Q: The target is an N-acetyltransferase domain-containing protein, and the binder is a minibinder of 85 residues.

Target sequence: MGLTPVANDQIATIVTHLEMVERPKPAPIPPAPLRLVPWKQPAPDAYRALFRRVGEPWLWFSRLVMSDKELSAIIHDPAVQIFAVTDPRGVEVGLLELDFRTLPDCELSFLGFIPELTGKGFGKWLMAQAKSLAWRKDVRRFWVHSCTLDSPGALGFYRQAGFVPFKREVEVFPDPRLTGLLSRDAAPHVPVLGQPASA

Starting binder sequence: KKKEYSRKELLEVFAQKFDFFFTIFLSLNDVEEDDETKKERKKIRKKLKKEIKSMSADELVDYLEDFHDIFLDALDKAAADAAKQ

Co-folded model of the target and the binder:
Amino acid sequence: MGLTPVANDQIATIVTHLEMVERPKPAPIPPAPLRLVPWKQPAPDAYRALFRRVGEPWLWFSRLVMSDKELSAIIHDPAVQIFAVTDPRGVEVGLLELDFRTLPDCELSFLGFIPELTGKGFGKWLMAQAKSLAWRKDVRRFWVHSCTLDSPGALGFYRQAGFVPFKREVEVFPDPRLTGLLSRDAAPHVPVLGQPASA
Amino acid sequence: KKKEYSRKELLEVFAQKFDFFFTIFLSLNDVEEDDETKKERKKIRKKLKKEIKSMSADELVDYLEDFHDIFLDALDKAAADAAKQ
Repeated sequence: MGLTPVANDQIATIVTHLEMVERPKPAPIPPAPLRLVPWKQPAPDAYRALFRRVGEPWLWFSRLVMSDKELSAIIHDPAVQIFAVTDPRGVEVGLLELDFRTLPDCELSFLGFIPELTGKGFGKWLMAQAKSLAWRKDVRRFWVHSCTLDSPGALGFYRQAGFVPFKREVEVFPDPRLTGLLSRDAAPHVPVLGQPASA
Repeated sequence: KKKEYSRKELLEVFAQKFDFFFTIFLSLNDVEEDDETKKERKKIRKKLKKEIKSMSADELVDYLEDFHDIFLDALDKAAADAAKQ
């Protein structure tokens, strides 16, 4: 009860789990000058590059701590469907990942854009694509988790999409900026407190 | 208190989903869209839209769900085929 200490080289975040348990009816999709491209059997280094570009501002780290073998076991599994978002020049500017490994659940593992595209209304377009791709006839539950390190609007965004919160947890993990996985300058709204390299 | 979409709105959803599915189908087969494929996309979209034009809103919802399931099944099979390579 009350304040719980967290080591200076760690970060604590509150994780909210949200779910959708009914397939949405067909609905119009807002337009965007973007394409969603299936990413067949991504090379681990290429996957990490896009994952880092999209997730670094939010301290996404889970795929970066994995070995090539561990990562490949996930991103080469046919039940894990990965898409790149491309702009009109064909530049990869976003990531969408849907995980069907635990049917009848589909997890929205990652959904996001590079920072330059945030705040332009394209999130609704990408969410519409995610819902379209997630609700296979053998899926009965589509779920996501969002944490307090995500953008301030993320929870509202998922609720507007039709996800309903159902569980809350605390996650404590080593600061990926101190372990070298992410830039020291990432997520400036979360102060770095620990000491790198000098320990 | 479900949201209901008009027949006209559902026909627009069809056009959007068809174009989305066609684009993904080209990507899965490593096909670049040239003038011939643009003509084929337009021809197929027009033919299907004509066939569903007389459907009620309820019929369109059912049609869109079936169309959706067929596409997703094809996408799942393409992912499985790619993993075997």

The structures are modelled and every outcome is computed from those models; nothing here is a laboratory measurement. The first mutant carries one edit, Glu65Met, in the binder's helix 3. What does swapping an acid for a greasy side chain do?

A: Almost nothing: it is predicted to bind about as well as the start, so the start remains the best design so far. Glu65 only grazes the target's Arg23 and Pro26, while Met65 settles against both. Met is flexible and greasy, which suits Pro26, but it gives up a negative charge near Arg23. Those two effects may roughly cancel.

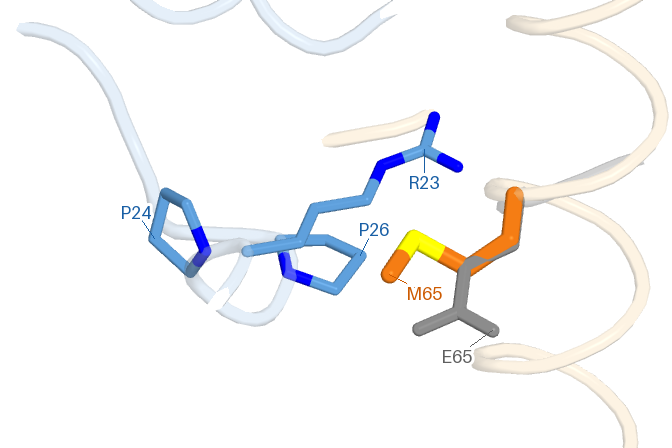
Close-up of Glu65Met, with the old side chain in gray, the new one in orange and the target's Arg23, Pro24 and Pro26 in blue. Only one of the repeated predictions is pictured each time, with dashes for its possible hydrogen bonds; the text counts only contacts that most of the models share.

Q: The next mutant has two edits: Lys17Tyr in helix 1 and His68Asp in helix 3. One brings in an aromatic ring, the other an acid. How does the pair fare?

A: It is disfavored by the calculation, and neither edit is kept. Tyr17 does gain contact, lying against the target's Pro26 and Ile29 where Lys17 had only brushed Ser132. At the other site, His68 hydrogen-bonds to the backbone of the target's Ser132 and rests on that residue. Asp68 loses both contacts and sits loosely near Arg23, Trp135, Arg136 and Lys137. The binder's Asp69 also loses its salt bridge with Arg23. The lost polar contacts may outweigh what the ring gains, but the two edits are not separated here.

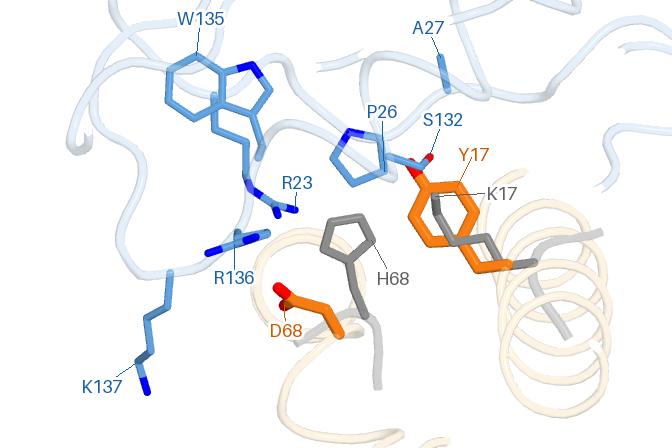
Close-up of Lys17Tyr and His68Asp, with the target's Arg23, Pro26, Ala27, Ser132, Trp135, Arg136 and Lys137.

Q: Now Lys3Gln, alone, in the loop at the start of the binder. It removes a positive charge but stays polar. Does that matter?

A: Not noticeably; the prediction is level with the best design so far, which stays as it was. Lys3 lies near the target's Lys25 without a firm contact, and Gln3 has no steady contact at all. A side chain that contributes so little can probably be changed at little cost.

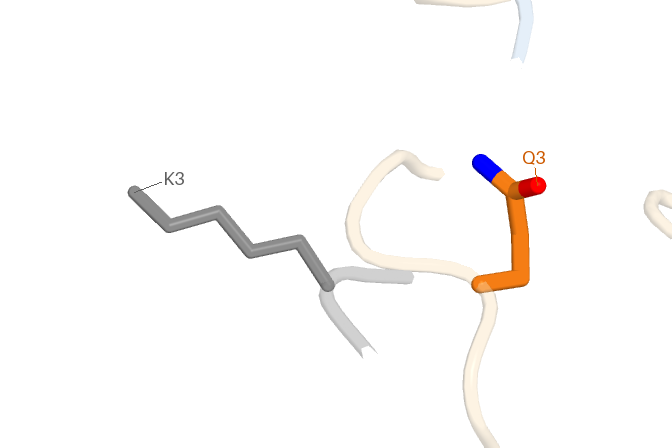
Close-up of Lys3Gln, with the old binder laid onto the new pose and no target residue near enough to be drawn.

Q: Next come Val13Tyr in helix 1 and Asp69Leu in helix 3, made together. The first enlarges a greasy side chain; the second replaces an acid with one. What is the verdict?

A: This mutant is expected to be a weaker binder, and both edits are dropped. Tyr13 keeps Val13's contacts with the target's Ala27 and Pro28 and adds Pro26, so the contacts show no obvious harm there. Asp69, however, forms a salt bridge with the target's Arg23, and Leu69 cannot; it only skims Lys137. The lost charge pairing is the likelier cause, though Val13Tyr is not tested alone.

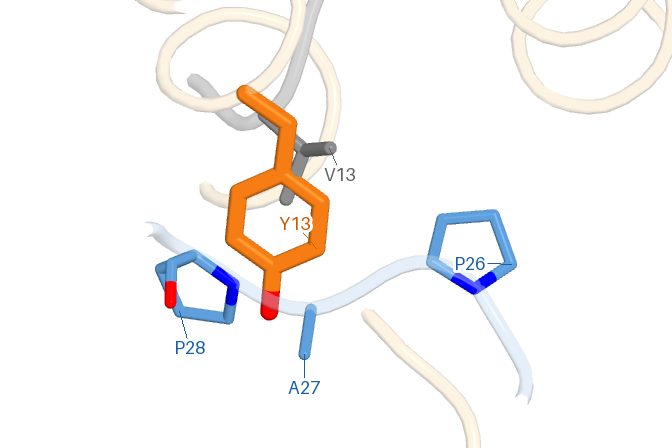
Close-up of Val13Tyr, with the target's Pro26, Ala27 and Pro28.

Q: Ala83Leu puts a bulkier greasy side chain near the end of helix 3. Does the extra size help?

A: No change worth noting is predicted, and Ala83 stays. Ala83 sits against the target's Pro78; Leu83 keeps that contact and reaches Gln41 as well. Meanwhile the binder's Ala79 lets go of Pro78, and Leu75 lets go of Phe83. The larger side chain may simply be trading new contact for old.

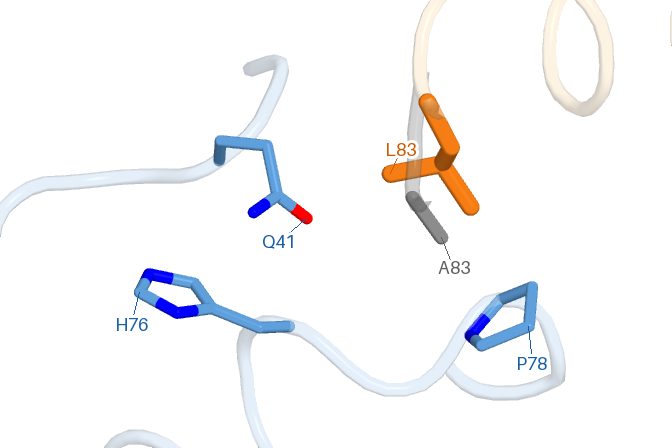
Close-up of Ala83Leu, with the target's Gln41, His76 and Pro78.

Q: Phe20Lys is a starker swap, replacing an aromatic ring in helix 1 with a positive charge. What happens?

A: It is predicted to impair binding by a large margin, so Phe20 stays. Phe20 lies against the target's Leu36, Gln129 and Leu133. With Lys20, the model no longer gives a trustworthy placement of the binder, so there are no new contacts to read. A charged side chain is a poor match for a largely greasy site, which probably explains the loss.

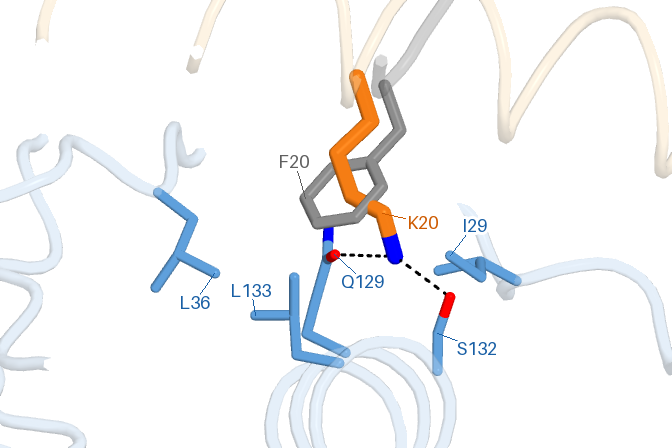
Close-up of Phe20Lys, with the target's Ile29, Leu36, Gln129, Ser132 and Leu133.

Q: What about a gentler change at the same place? This mutant pairs Phe20Tyr with Phe71Tyr in helix 3, so both rings stay and each gains a hydroxyl.

A: It is still disfavored by the calculation, though less severely than Phe20Lys, and neither edit is carried forward. Tyr20 gains a hydrogen bond with the target's Gln129 and touches Ile29, but loses Leu36 and Leu133. Phe71 touches Leu133 only lightly, and Tyr71 has no steady contact. The added polarity probably suits this greasy patch poorly, though the share due to each edit is unknown.

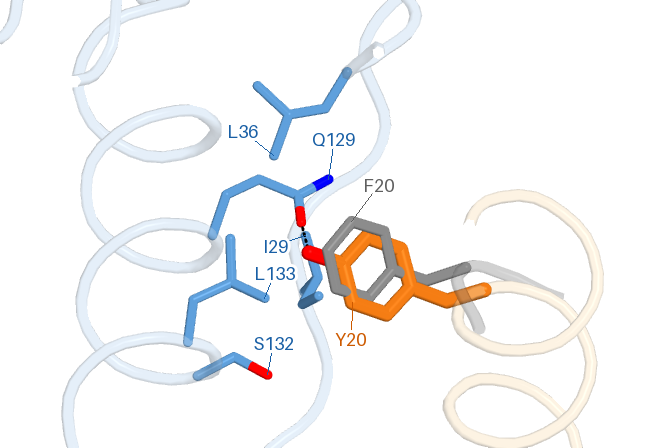
Close-up of Phe20Tyr, with the target's Ile29, Leu36, Gln129, Ser132 and Leu133.

Q: The next pair is Ile24Val in helix 1, a small trim, and Leu64Tyr in helix 3, a switch to an aromatic ring. Where does that land?

A: It is expected to be a weaker binder than the best design so far, which is still the start. The direct contacts hardly explain this: residue 24 stays on the target's Pro38, and residue 64 stays on Pro26. What disappears is the salt bridge between the binder's Asp69 and the target's Arg23. That loss may contribute, but neither edit can be blamed alone.

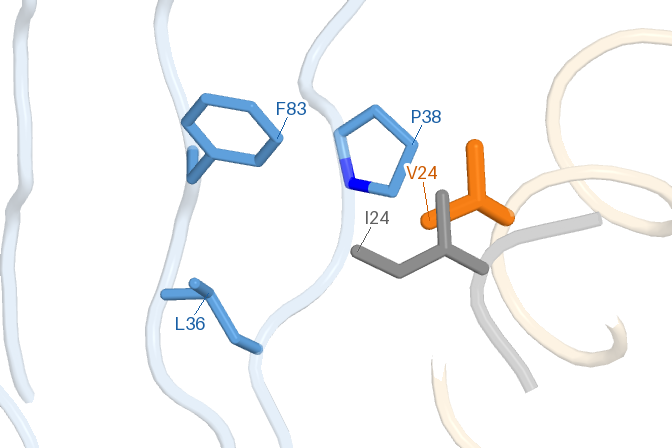
Close-up of Ile24Val, with the target's Leu36, Pro38 and Phe83.

Q: Lys17Trp returns to position 17, this time as a single edit. It exchanges a charged chain for a large aromatic one. How is it rated?

A: It is predicted to improve binding, and Trp17 is carried forward in the new best design so far. Lys17 barely meets the target's Ser132, whereas Trp17 lies on Pro26 and Ile29. The binder's Val61 and Glu65 also come up against Pro26. A broad, greasy ring probably suits this proline and isoleucine better than a lysine. Tyr17 made the same two contacts, so the earlier failure may owe more to His68Asp, though that remains an inference.

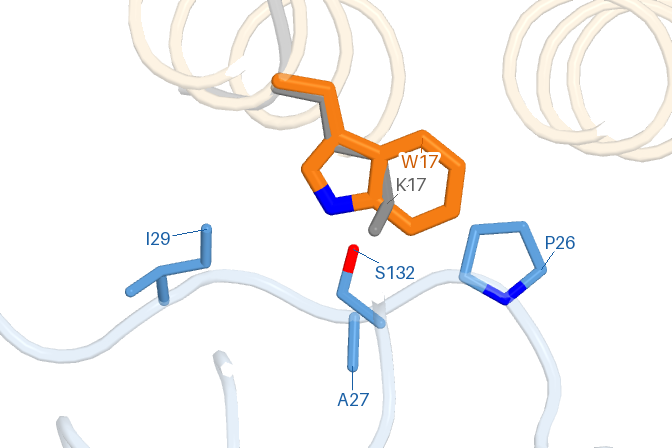
Close-up of Lys17Trp, with the target's Pro26, Ala27, Ile29 and Ser132.

Q: With Trp17 in place, the next mutant adds Phe21Arg in helix 1 and Glu65Asp in helix 3. One ring becomes a positive charge, and one acid gets shorter. What is the result?

A: The pair is predicted to impair binding, so the Trp17 design stands. Phe21 only grazes the target's Ser132, and Arg21 has no steady contact. Asp65 forms a salt bridge with the target's Arg23 but gives up Glu65's contact with Pro26. The binder's His68 also loses a hydrogen bond to Arg23. One gained salt bridge evidently does not rescue the mutant, and the contacts do not show which edit does the damage.

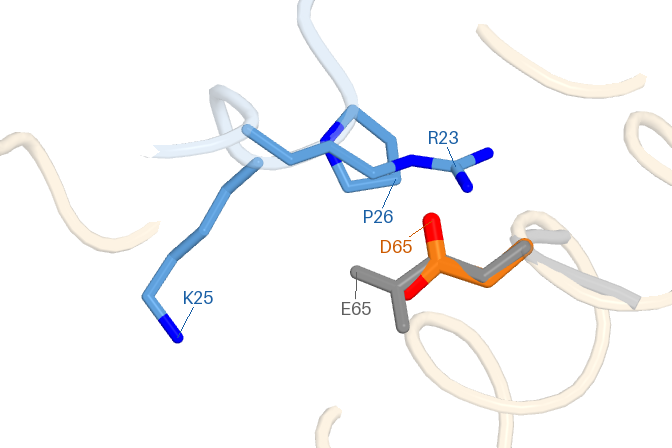
Close-up of Glu65Asp, with the target's Arg23, Lys25 and Pro26.

Q: Leu10Asp and Thr23Glu come next, two acids placed along helix 1. Do they fit?

A: They are strongly disfavored by the calculation, and both are rejected. Leu10 had a light touch on the target's Pro26, and Thr23 one on Arg35; neither acid keeps a steady contact. Nearby, the binder's Tyr5 comes away from Ala27 and Pro28. Asp10 puts a charge beside a greasy proline, a likely part of the problem, but the two edits are tested only together.

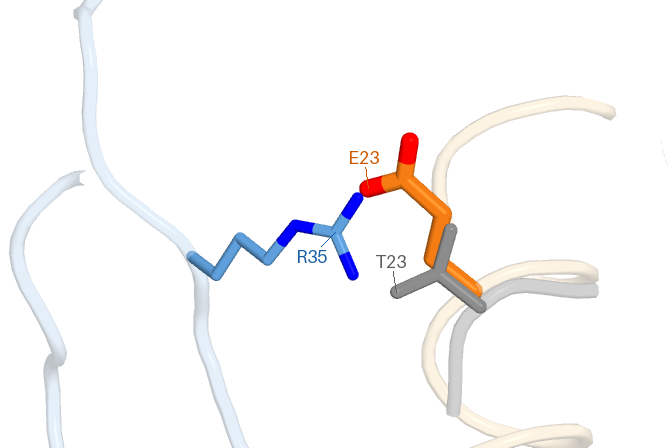
Close-up of Thr23Glu, with the target's Arg35.

Q: Another double: Gln16Phe in helix 1 and Leu75Met in helix 3. The first trades a polar side chain for a ring; the second swaps one greasy chain for another. How does it score against the Trp17 design?

A: It is expected to be a far weaker binder, and the Trp17 design remains the best. The side chain of Gln16 hydrogen-bonds to the backbone of the target's Ile29 while resting on Pro28 and Ile29. Phe16 cannot make that bond and only grazes Ile29. Met75 moves from Gln81 to Phe83 and Leu133, so it still has partners. Losing the hydrogen bond is the more plausible cause, though not an isolated one.

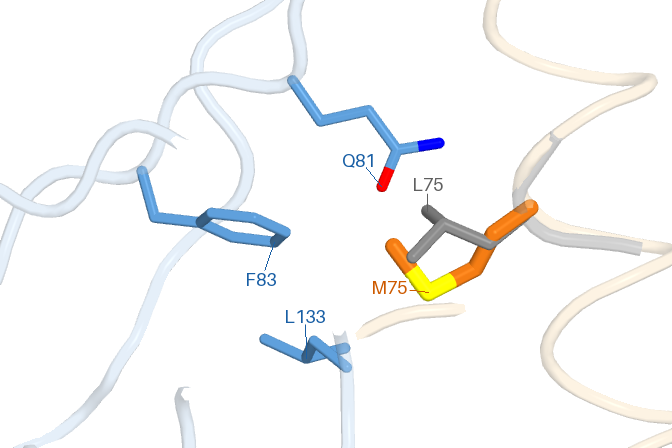
Close-up of Leu75Met, with the target's Gln81, Phe83 and Leu133.

Q: Now Leu10Tyr and Phe21His, both in helix 1. Position 10 gets an aromatic ring, and position 21 a smaller, more polar one. What does the calculation say?

A: It favors this mutant, which becomes the new best design so far with both edits carried forward. Tyr10 rests on the target's Pro26, where Leu10 barely reached. His21 has no steady contact, and Phe21 had little to lose. Thr23 now sits against Arg35. The ring on Pro26 is the clearest gain, since aromatic side chains often pair well with proline, but Phe21His may contribute too.

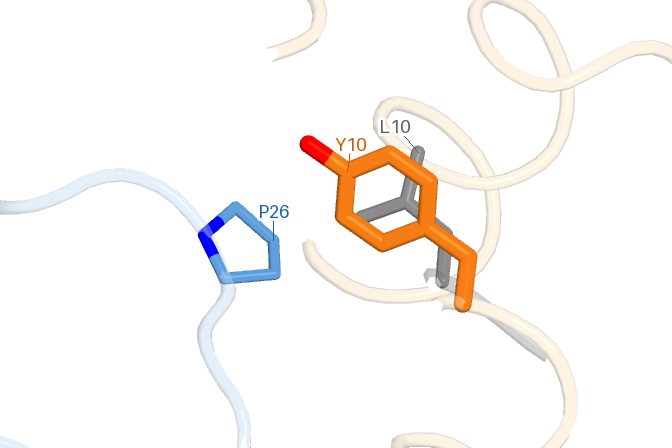
Close-up of Leu10Tyr, with the target's Pro26.

Q: On that new background, Lys2Glu reverses a charge in the binder's first loop. Does it pay off near the target's Lys25?

A: Not in the prediction, which is about even, so Lys2 stays. Lys2 sits near a like charge on Lys25. Glu2 instead rests on Lys25 and hydrogen-bonds to its backbone. At the same time, the binder's Asp73 loses its salt bridge with the target's Lys137, which may offset the local gain.

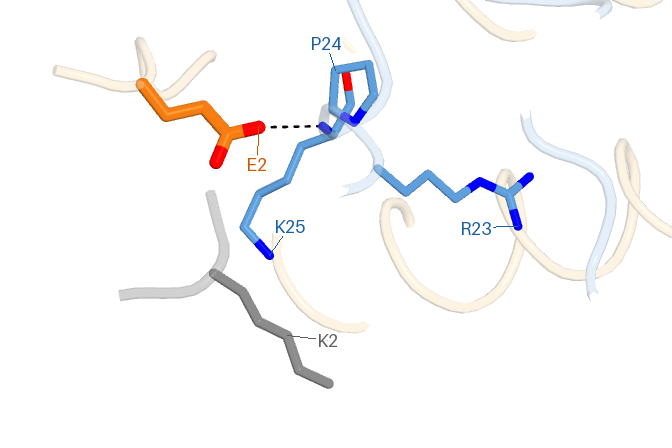
Close-up of Lys2Glu, with the old binder laid onto the new pose and the target's Arg23, Pro24 and Lys25.

Q: Then Leu28Asp, at the end of helix 1, together with Arg41Gln in helix 2. A greasy side chain becomes an acid, and a charged one becomes neutral. What follows?

A: A large drop is predicted, and neither edit is kept. The contacts at position 28 do not explain it: Asp28 still touches the target's Pro38, and its backbone still hydrogen-bonds to Lys40, just as with Leu28. Residue 41 has no steady contact before or after. Elsewhere, His68 loses its contacts with Ser132. An acid may suit Pro38 less well than leucine does, but that is only an inference.

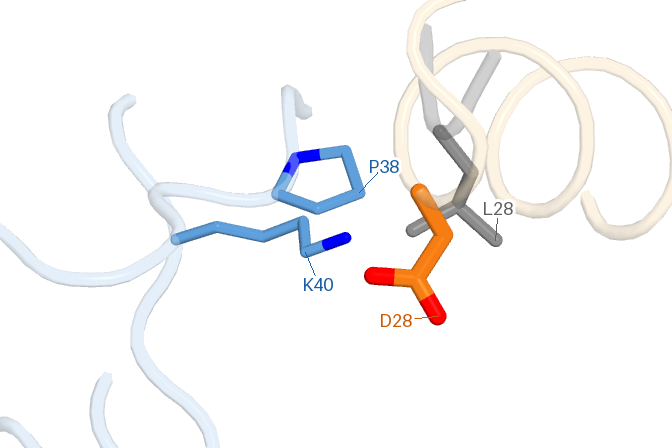
Close-up of Leu28Asp, with the target's Pro38 and Lys40.

Q: Which design comes out on top overall?

A: The one carrying Leu10Tyr, Lys17Trp and Phe21His, which is predicted to bind far more strongly than the start.

Final binder sequence: KKKEYSRKEYLEVFAQWFDFHFTIFLSLNDVEEDDETKKERKKIRKKLKKEIKSMSADELVDYLEDFHDIFLDALDKAAADAAKQ

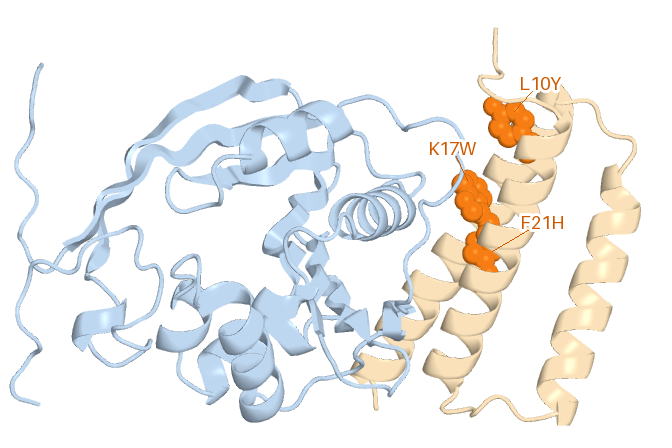
The whole final complex, with the target in pale blue, the binder in pale orange and the side chains that differ from the start as orange spheres.

Q: What, then, does this target want from a binder?

A: The predictions favor greasy and aromatic side chains on helix 1, with polar and acidic ones at chosen points. Trp17 has the clearest support, as a single edit that places a ring on the target's Pro26 and Ile29. Tyr10 adds another ring on Pro26, though it arrived with Phe21His. Position 20 favors Phe, against Leu36, Gln129 and Leu133: Lys is far worse there, and Tyr also loses, although Tyr was tested alongside Phe71Tyr.

Polar contacts need the right partner. Gln16 and His68 hydrogen-bond to the target's backbone at Ile29 and Ser132, and the mutants that replace them do worse, each with a second edit present. Acids face the target's basic residues: Asp69 meets Arg23, Asp76 meets Arg136, Asp73 meets Lys137 and Asp30 meets Lys40. Only Asp69 is edited directly, and replacing it with Leu, alongside Val13Tyr, is disfavored.

The predictions warn against charge at position 20 and, less certainly, against acids at positions 10, 23 and 28, which were tested only in pairs. Some sites look forgiving: Lys3Gln, Lys2Glu, Glu65Met and Ala83Leu each change little. More contact is no guarantee either, since Leu83 and Glu2 both gain some without a better prediction.